A tryptophan sits on one strand of the nucleoside diphosphate kinase regulator from Burkholderiales, sharing a surface with valines, leucines and a scattering of charged side chains. That surface was the site for a 72-residue minibinder.

Target sequence: MNHITNSFRVLNELDHVRIDRLLSRKGQAGDTLNELLDDADIVPPRQVPGDVVTMYTRVIVLDLADGAQRTLTLCYPEDADASAGFVSVLSPIGTALLGRRAGEETQWTTPTGAVQRLRIVELLFQPEASGDYTR

Starting binder: MDYFREDLTEEEIEEVLREIFRRLLEDFRRGRSSDEWERILRRLMERRRGSLRFWLMYNELKMRLEEEMRRQ

Predicted structure:
């Protein structure tokens, strides 16, 4: 059974505030990330479940289109580096990952209109689970 | 360079993508039409549509291009 399209996203309070500020400055994040921020469960950092993809979480994802697994780290734009697997939260792929949990599927749409699906396989590092609540 | 060779490695595809975005930025800065490079990019996107690694690089380069265009 596929559960990913029906679950709320979970964000810690700091990430929510910081992303909201980023979107106000950029004006370009499109409706998907704004909708995510409006709909997400916002929790204190100490209450974030350990299986949630937060900012600077390192995660293994499975691309359901080609079967490849990759290690990604979700980050703010200034740290983006696709060759190192650092994916900006403002990118479609980063937006698709933010606030999802291990085991969930998520999706994003390519510029050509095709829907791409990812599965979040496991988290290798989550700042909150490691005691870093300030990032 | 043949951007559509079947035997390009993932590293070579990334190099091709970087070159395309560099050319798009050059055309923008010089006020030239970008139609040729946009057609090349669309063909590459179609051939690589199932590659997450390709889309990660594409998204980063697209964001950098947009930022550079705003600085103009």
């Amino acid at each position: 059974m596929n559960h990913i399209t029906n679950s709320f996203r979970v964000l810690n309070e700091l990430d929510h505030v910081r992303i909201d500020r980023l979107l106000s400055r950029k004006g370009q994040a499109g409706d998907t990330l704004n909708e995510l921020l409006d709909d997400a469960d916002i929790v204190p950092p100490r209450q974030v479940p350990g299986d949630v993809v937060t900012m600077y979480t390192r995660v293994i994802v499975l691309d359901l289109a080609d079967g490849a697994q990759r290690t990604l780290t979700l980050c703010y734009p200034e740290d983006a580096d696709a060759s190192a697997g650092f994916v900006s939260v403002l990118s479609p792929i980063g937006t698709a990952l933010l606030g999802r949990r291990a085991g969930e599927e998520t999706q994003w749409t390519t510029p050509t209109g095709a829907v791409q699906r990812l599965r979040i396989v496991e988290l290798l590092f989550q700042p909150e689970a490691s005691g870093d609540y300030t990032r | 360079m043949d951007y559509f060779r079947e035997d390009l490695t993932e590293e070579e595809i990334e190099e091709v993508l970087r070159e395309i975005f560099r050319r798009l930025l050059e055309d923008f800065r010089r006020g030239r039409s970008s139609d040729e490079w946009e057609r090349i990019l669309r063909r590459l996107m179609e051939r690589r549509r199932g590659s997450l690694r390709f889309w990660l690089m594409y998204n980063e380069l697209k964001m950098r291009l947009e930022e550079e265009m705003r600085r103009q």

Every structure and binding outcome here was predicted by computer, and none came from an assay. In the starting model, the binder made most of its contacts through its third helix, where W55 met that tryptophan, target W108. Each round began from the best design so far.

## Round 1: L52→D + Y58→F + R70→H

Binder L52 lay against target D63, R70 and L118, with a backbone hydrogen bond to D63. Y58 touched target P111, and the binder's own R70 sat near target K26. After these substitutions, the binder was predicted to bind far more loosely, and they were dropped. No reliable complex emerged. A charge replacing the leucine was a plausible cause, though the three effects could not be separated.

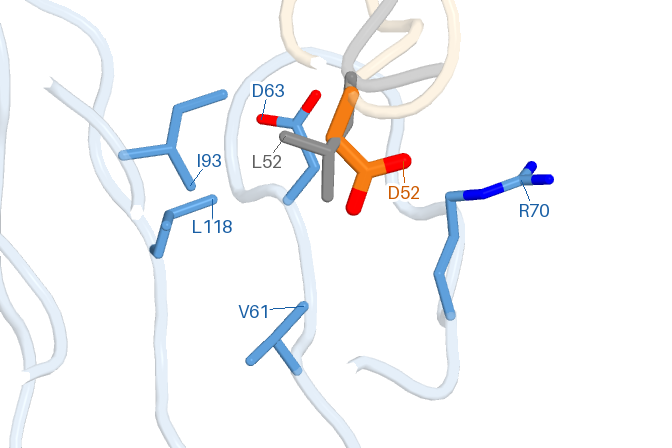
L52→D overlaid on the earlier pose near target D63, R70 and L118, with the old side chain gray, the new one orange and target residues blue. These views use one predicted model apiece and draw its polar contacts as dashes; some don't hold up in repeat predictions, and the text doesn't count them.

## Round 2: L52→P

The same leucine, beside target D63 and L118, changed alone. The mutant was expected to bind far less avidly than the starting design, which stayed. It could not be placed with confidence. Proline lacks both a backbone NH and leucine's reach, so hydrogen bonding and packing may both have suffered.

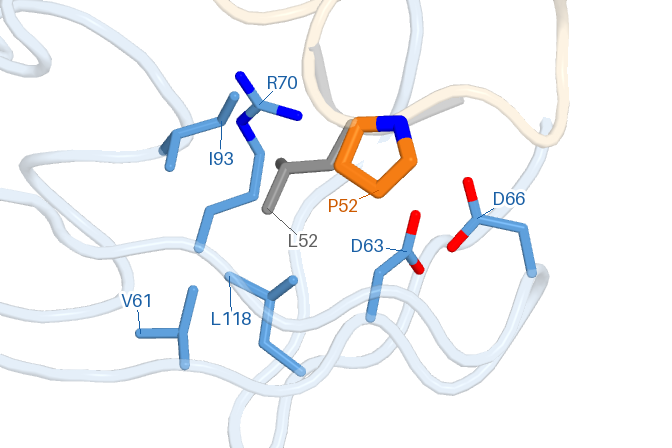
L52→P overlaid on the earlier pose near target D63, R70 and L118.

## Round 3: N59→D

Binder N59, in the third helix, only grazed target S91, P92, I93 and W108. The prediction for aspartate was an improvement, and it was carried forward. D59 settled against S91, while binder R18 lost its hydrogen bond to target S83. A small carboxylate may have suited the neighboring serine.

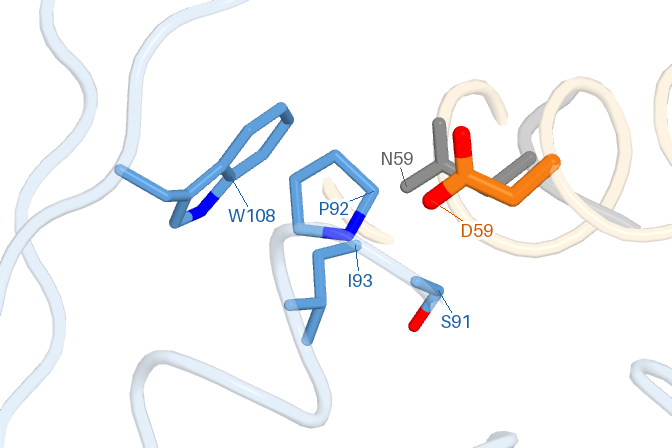
N59→D with target S91, P92, I93 and W108.

## Round 4: G50→D

Binder G50, in the loop before the third helix, skimmed target D63, A65, D66 and Q116. Aspartate had a neutral influence on modelled binding and was not kept. It rested against A65, suggesting that the loop had room for a side chain.

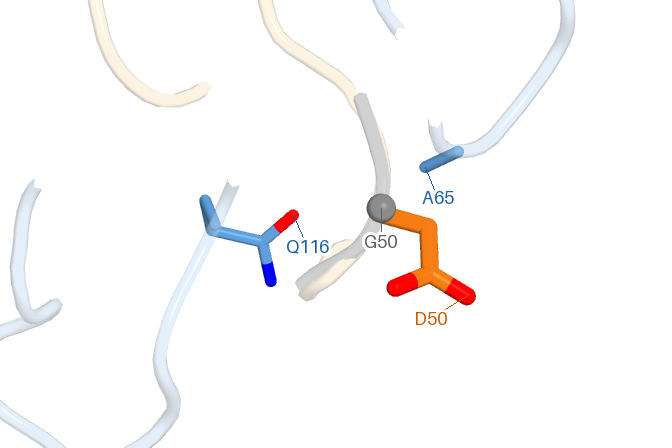
G50→D with target A65 and Q116.

## Round 5: R42→Y + G50→R + R53→H

Binder R42, in the second helix, had no lasting target contact, and G50 had only faint ones. R53, in the third helix, pressed against the likewise positive target R70. Next to the best design so far, this variant was predicted to bind better, and all three substitutions were kept. Y42 reached target T112, R50 met A65, and H53 stayed against R70. Relief of charge repulsion was one possible explanation, but this round alone could not assign credit.

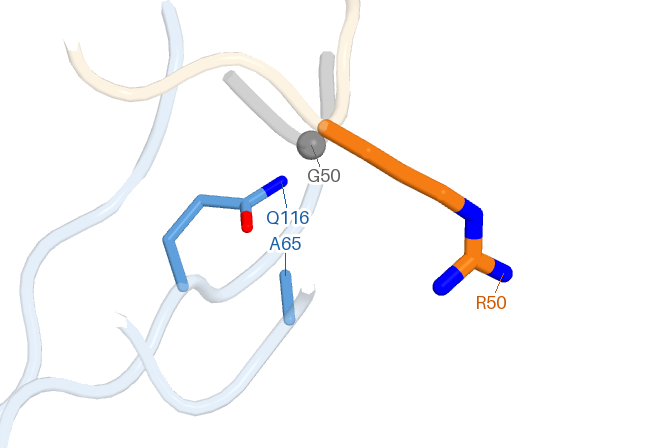
G50→R with target A65 and Q116.

## Round 6: H53→R

Binder H53, resting on target R70, went back to arginine. The complex was expected to form less readily, so histidine stayed. R53 hardly reached R70. The binder also lost E10's salt bridge to that arginine, E14's hydrogen bond to target S83 and L52's backbone bond to target D63. Like charges probably clashed, implying that histidine had contributed to the previous gain.

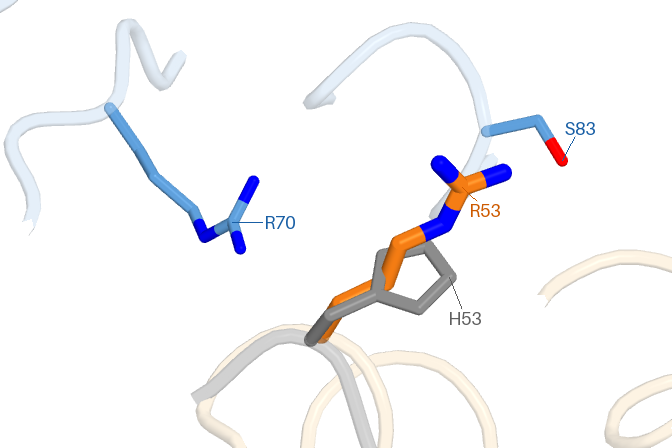
H53→R with target R70 and S83.

## Round 7: Y42→D + H53→R + L56→E

Binder Y42 touched target T112, H53 touched R70, and L56 nestled among L72, V87 and I93. After the three substitutions, predicted binding was far looser, and the variant was discarded. It had no dependable docked position. Burying glutamate among greasy side chains may have compounded the cost already seen for R53.

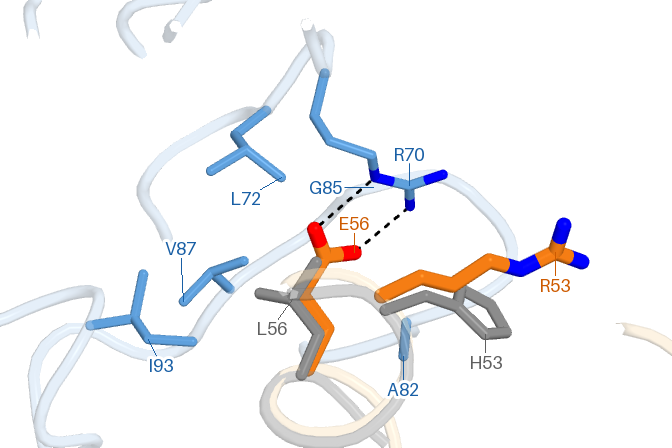
L56→E and H53→R with target R70, L72, V87 and I93.

## Round 8: H53→F

Binder H53 still lay against target R70. The phenylalanine mutant was predicted to bind more avidly and became the best design so far. F53 kept that contact, although binder E60 no longer leaned on target A82. An uncharged aromatic ring can pair favorably with arginine, which would fit the predicted order here: phenylalanine, then histidine, then arginine.

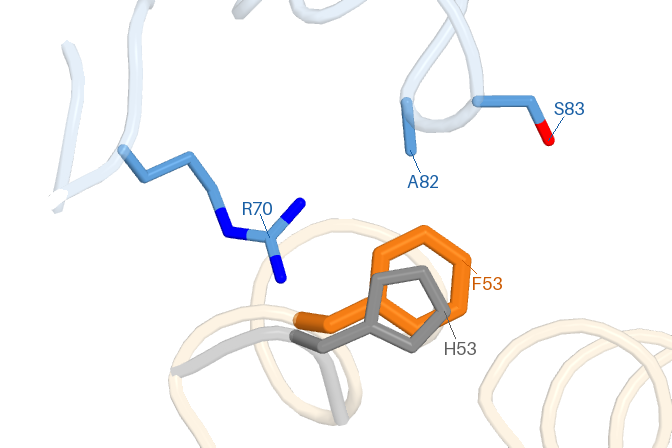
H53→F with target R70, A82 and S83.

## Round 9: R50→K

R50, in the binder's loop, touched target A65. The lysine variant was computed to bind about equally well, and arginine was retained. K50 made the same contact. Together with the aspartate result, this suggested a position fairly indifferent to its side chain.

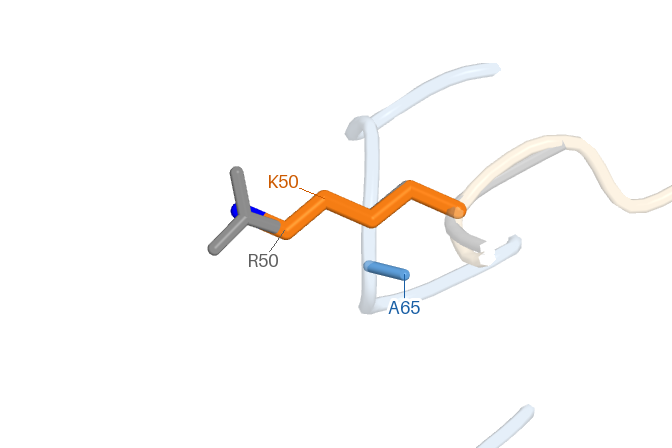
R50→K with target A65.

## Round 10: E60→G

Binder E60, in the third helix, lay against target A80 and D81 and hydrogen-bonded to the backbone of A82, despite sharing D81's charge. With glycine, the complex was predicted to form less readily, so E60 remained. G60 held no steady contact. Binder M57 gained target S83, but the links from E14 to target S83, M45 to P111 and R50 to A65 disappeared. Glutamate's contacts apparently outweighed the repulsion, and glycine may also have loosened the helix.

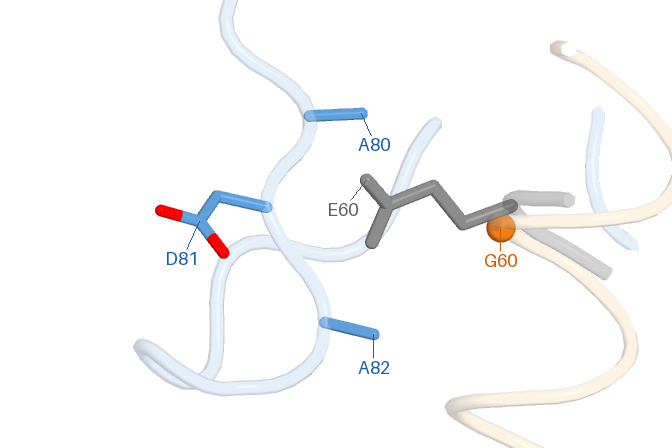
E60→G with target A80, D81 and A82.

## Round 11: E14→Q

Binder E14, in the first helix, hydrogen-bonded to target S83. After the switch to glutamine, the binder was expected to bind much as before, and E14 stayed. Q14 only brushed the serine, so that bond was probably worth little by itself.

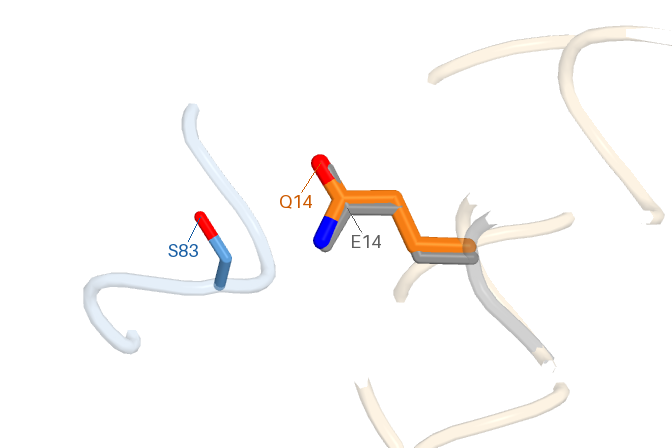
E14→Q with target S83.

## Round 12: Y58→E

Binder Y58, in the third helix, rested on target P111. The mutant was expected to bind far less avidly and was set aside. E58 scarcely met the proline, and binder R50 lost target A65. Aromatic rings stack well on proline, and a flexible, charged glutamate presumably offered no comparable surface.

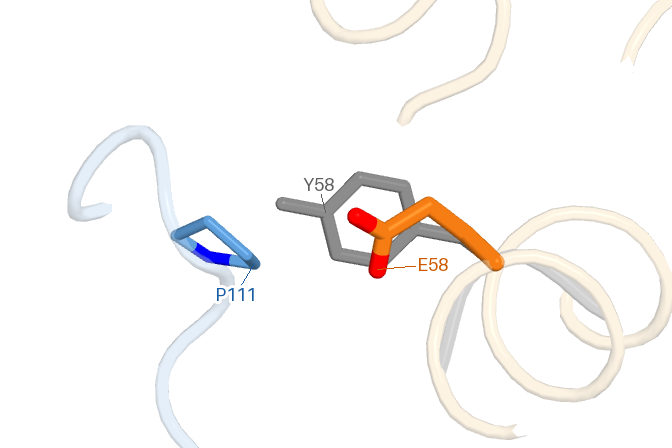
Y58→E with target P111.

## Round 13: D59→M

Binder D59 sat against target S91. Methionine came out as a predicted regression and was not adopted. It reached target P92, I93, W108 and P111, and binder L52 also gained W108. However, E14 lost target S83, Y42 lost T112 and M45 lost P111. The longer side chain may have made room for itself by shifting the rest of the interface.

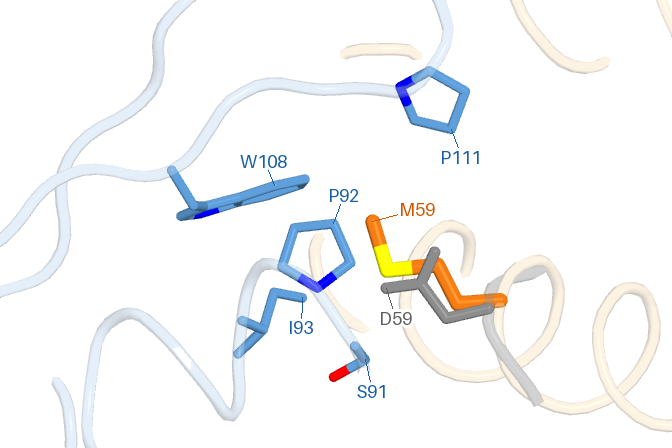
D59→M with target S91, P92, I93, W108 and P111.

## Round 14: M63→R

Binder M63, further along the third helix, touched target L90. Arginine here disfavored binding in the model, so methionine stayed. R63 made only glancing contact with target P77 and A80, while binder L56 lost target L72 and E14 lost S83. A charged group was probably a poor partner for the leucine.

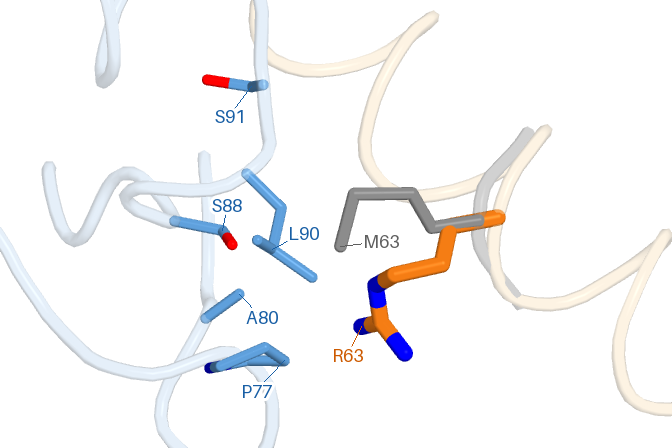
M63→R with target P77, A80, S88, L90 and S91.

## Round 15: E10→P

Binder E10, in the first helix, formed a salt bridge with target R70. Next to the best design so far, the proline variant was predicted to bind worse and was dropped. P10 had no stable contact with the target. The missing salt bridge could explain this, as could proline's constraint on the backbone.

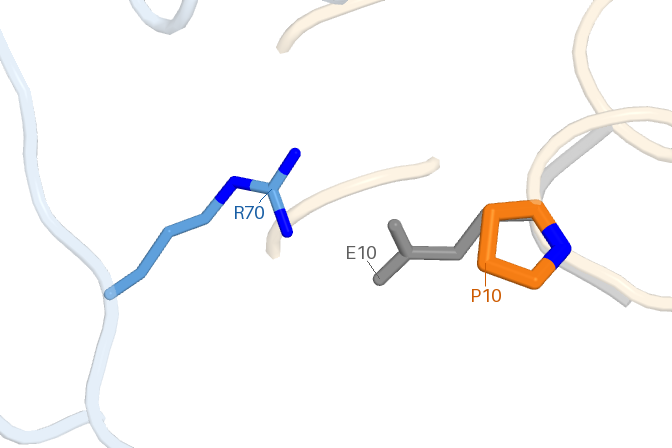
E10→P with target R70.

## Round 16: R49→Y + D59→L + E60→L

Binder loop residue R49 made a backbone hydrogen bond with target Q116, D59 touched S91, and E60 engaged A80 through A82. With all three replaced, the complex was expected to form far less readily, and none was kept. No trustworthy arrangement was found. Losing the two acidic residues was a reasonable suspect, since replacing either alone had already been costly.

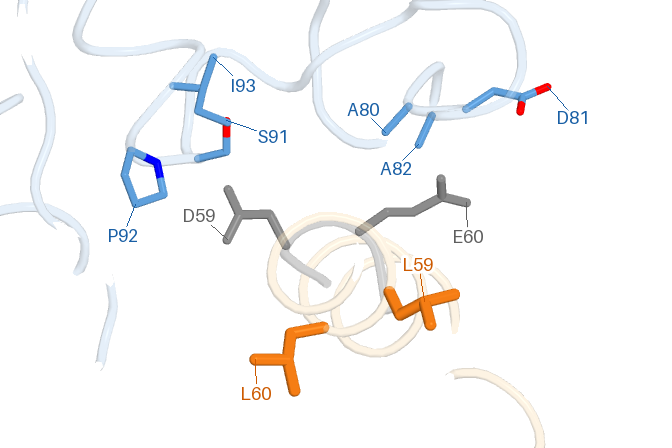
E60→L and D59→L overlaid on the earlier pose near target A80, D81, A82 and S91.

## Round 17: R49→D

Binder R49, with its backbone bond to target Q116, now changed alone. The prediction showed essentially no change, and arginine stayed. D49 had no persistent contact. Binder M63 gained target P77, while M45 lost its packing against T112, R50 against A65 and L52 against D63. The interface seemed able to absorb this rearrangement.

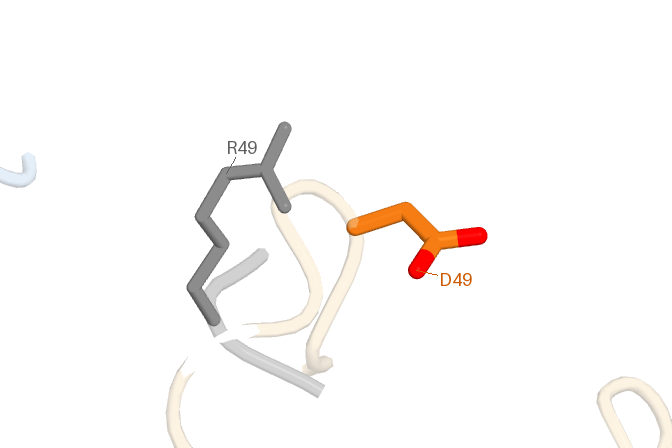
R49→D with the old binder overlaid on the new pose and no target residue near enough to draw.

## Round 18: E14→S + F53→Y + W55→L

Binder E14 bonded to target S83, F53 lay on R70, and W55 spanned W108, T110 and P111. After these substitutions, the binder was predicted to bind more loosely, and they were discarded. S14 lost contact, Y53 touched target R70 and S83, and L55 met T110 and Q116. Binder L52 traded target L118 for W108, and D59 gained P92. Removing tryptophan's broad ring may have mattered most, but that was never tested alone.

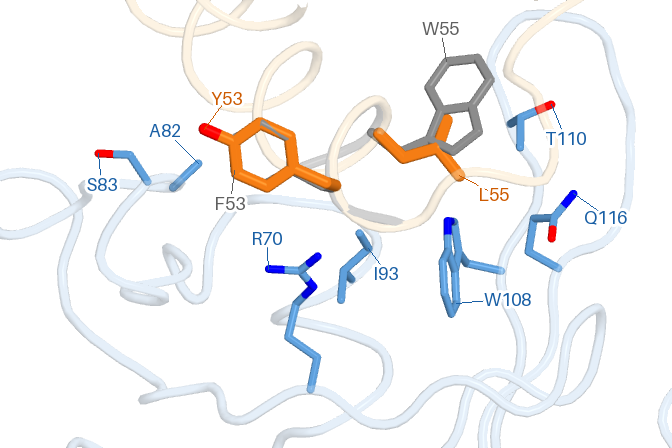
W55→L and F53→Y with target R70, S83, W108, T110 and Q116.

## Round 19: L52→Y

Binder L52 sat among target D63, R70, I93 and L118, with its backbone bond to D63. The tyrosine mutant was predicted to bind far less avidly, so leucine remained. Y52 touched target R70, L72 and I93 but lost D63 and L118, and binder F53 came away from R70. The ring was probably too bulky for a spot that fitted leucine closely.

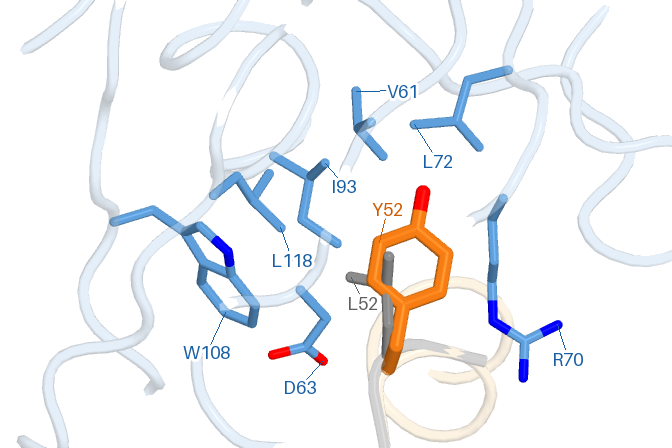
L52→Y with target D63, R70, L72, I93 and L118.

## What this target wanted

The best design overall came from round 8. It carried R42→Y + G50→R + R53→F + N59→D and was predicted to bind far better than the start, with a confidently modelled interface.

Final binder: MDYFREDLTEEEIEEVLREIFRRLLEDFRRGRSSDEWERILYRLMERRRRSLFFWLMYDELKMRLEEEMRRQ

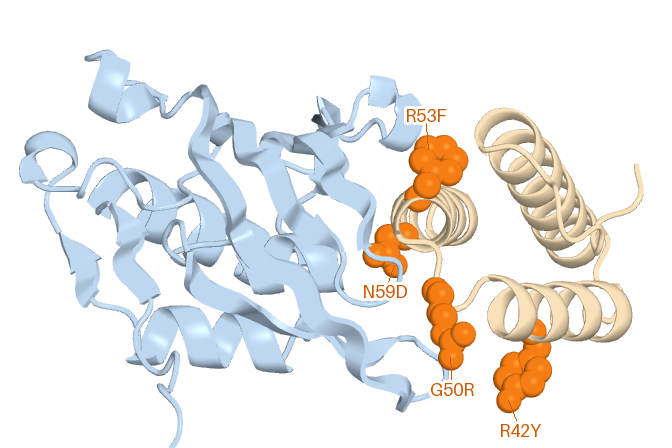
The final complex, with the target pale blue, the binder pale orange and side chains that differ from the start as orange spheres.

The predictions favored an interface carried by closely fitting nonpolar and aromatic side chains on the binder's third helix. That meant leucine at 52 near target L118, phenylalanine at 53 against target R70, tyrosine at 58 on target P111, and methionine at 63 beside target L90. Binder W55, against target W108, and L56, among target L72, V87 and I93, also looked important, although they were only changed alongside other residues.

Around that core, the models preferred acidic binder residues in particular places: D59 by target S91, E60 at the backbone of target A82, and E10 opposite target R70. Binder positions 14, 49 and 50 tolerated the single substitutions tried.

The predictions argued against proline or a large ring at 52, arginine at 53 or 63, glutamate at 58, glycine at 60, proline at 10 and probably any buried charge at 52 or 56. They also disfavored methionine at 59, where touching more of the target still came with weaker predicted binding.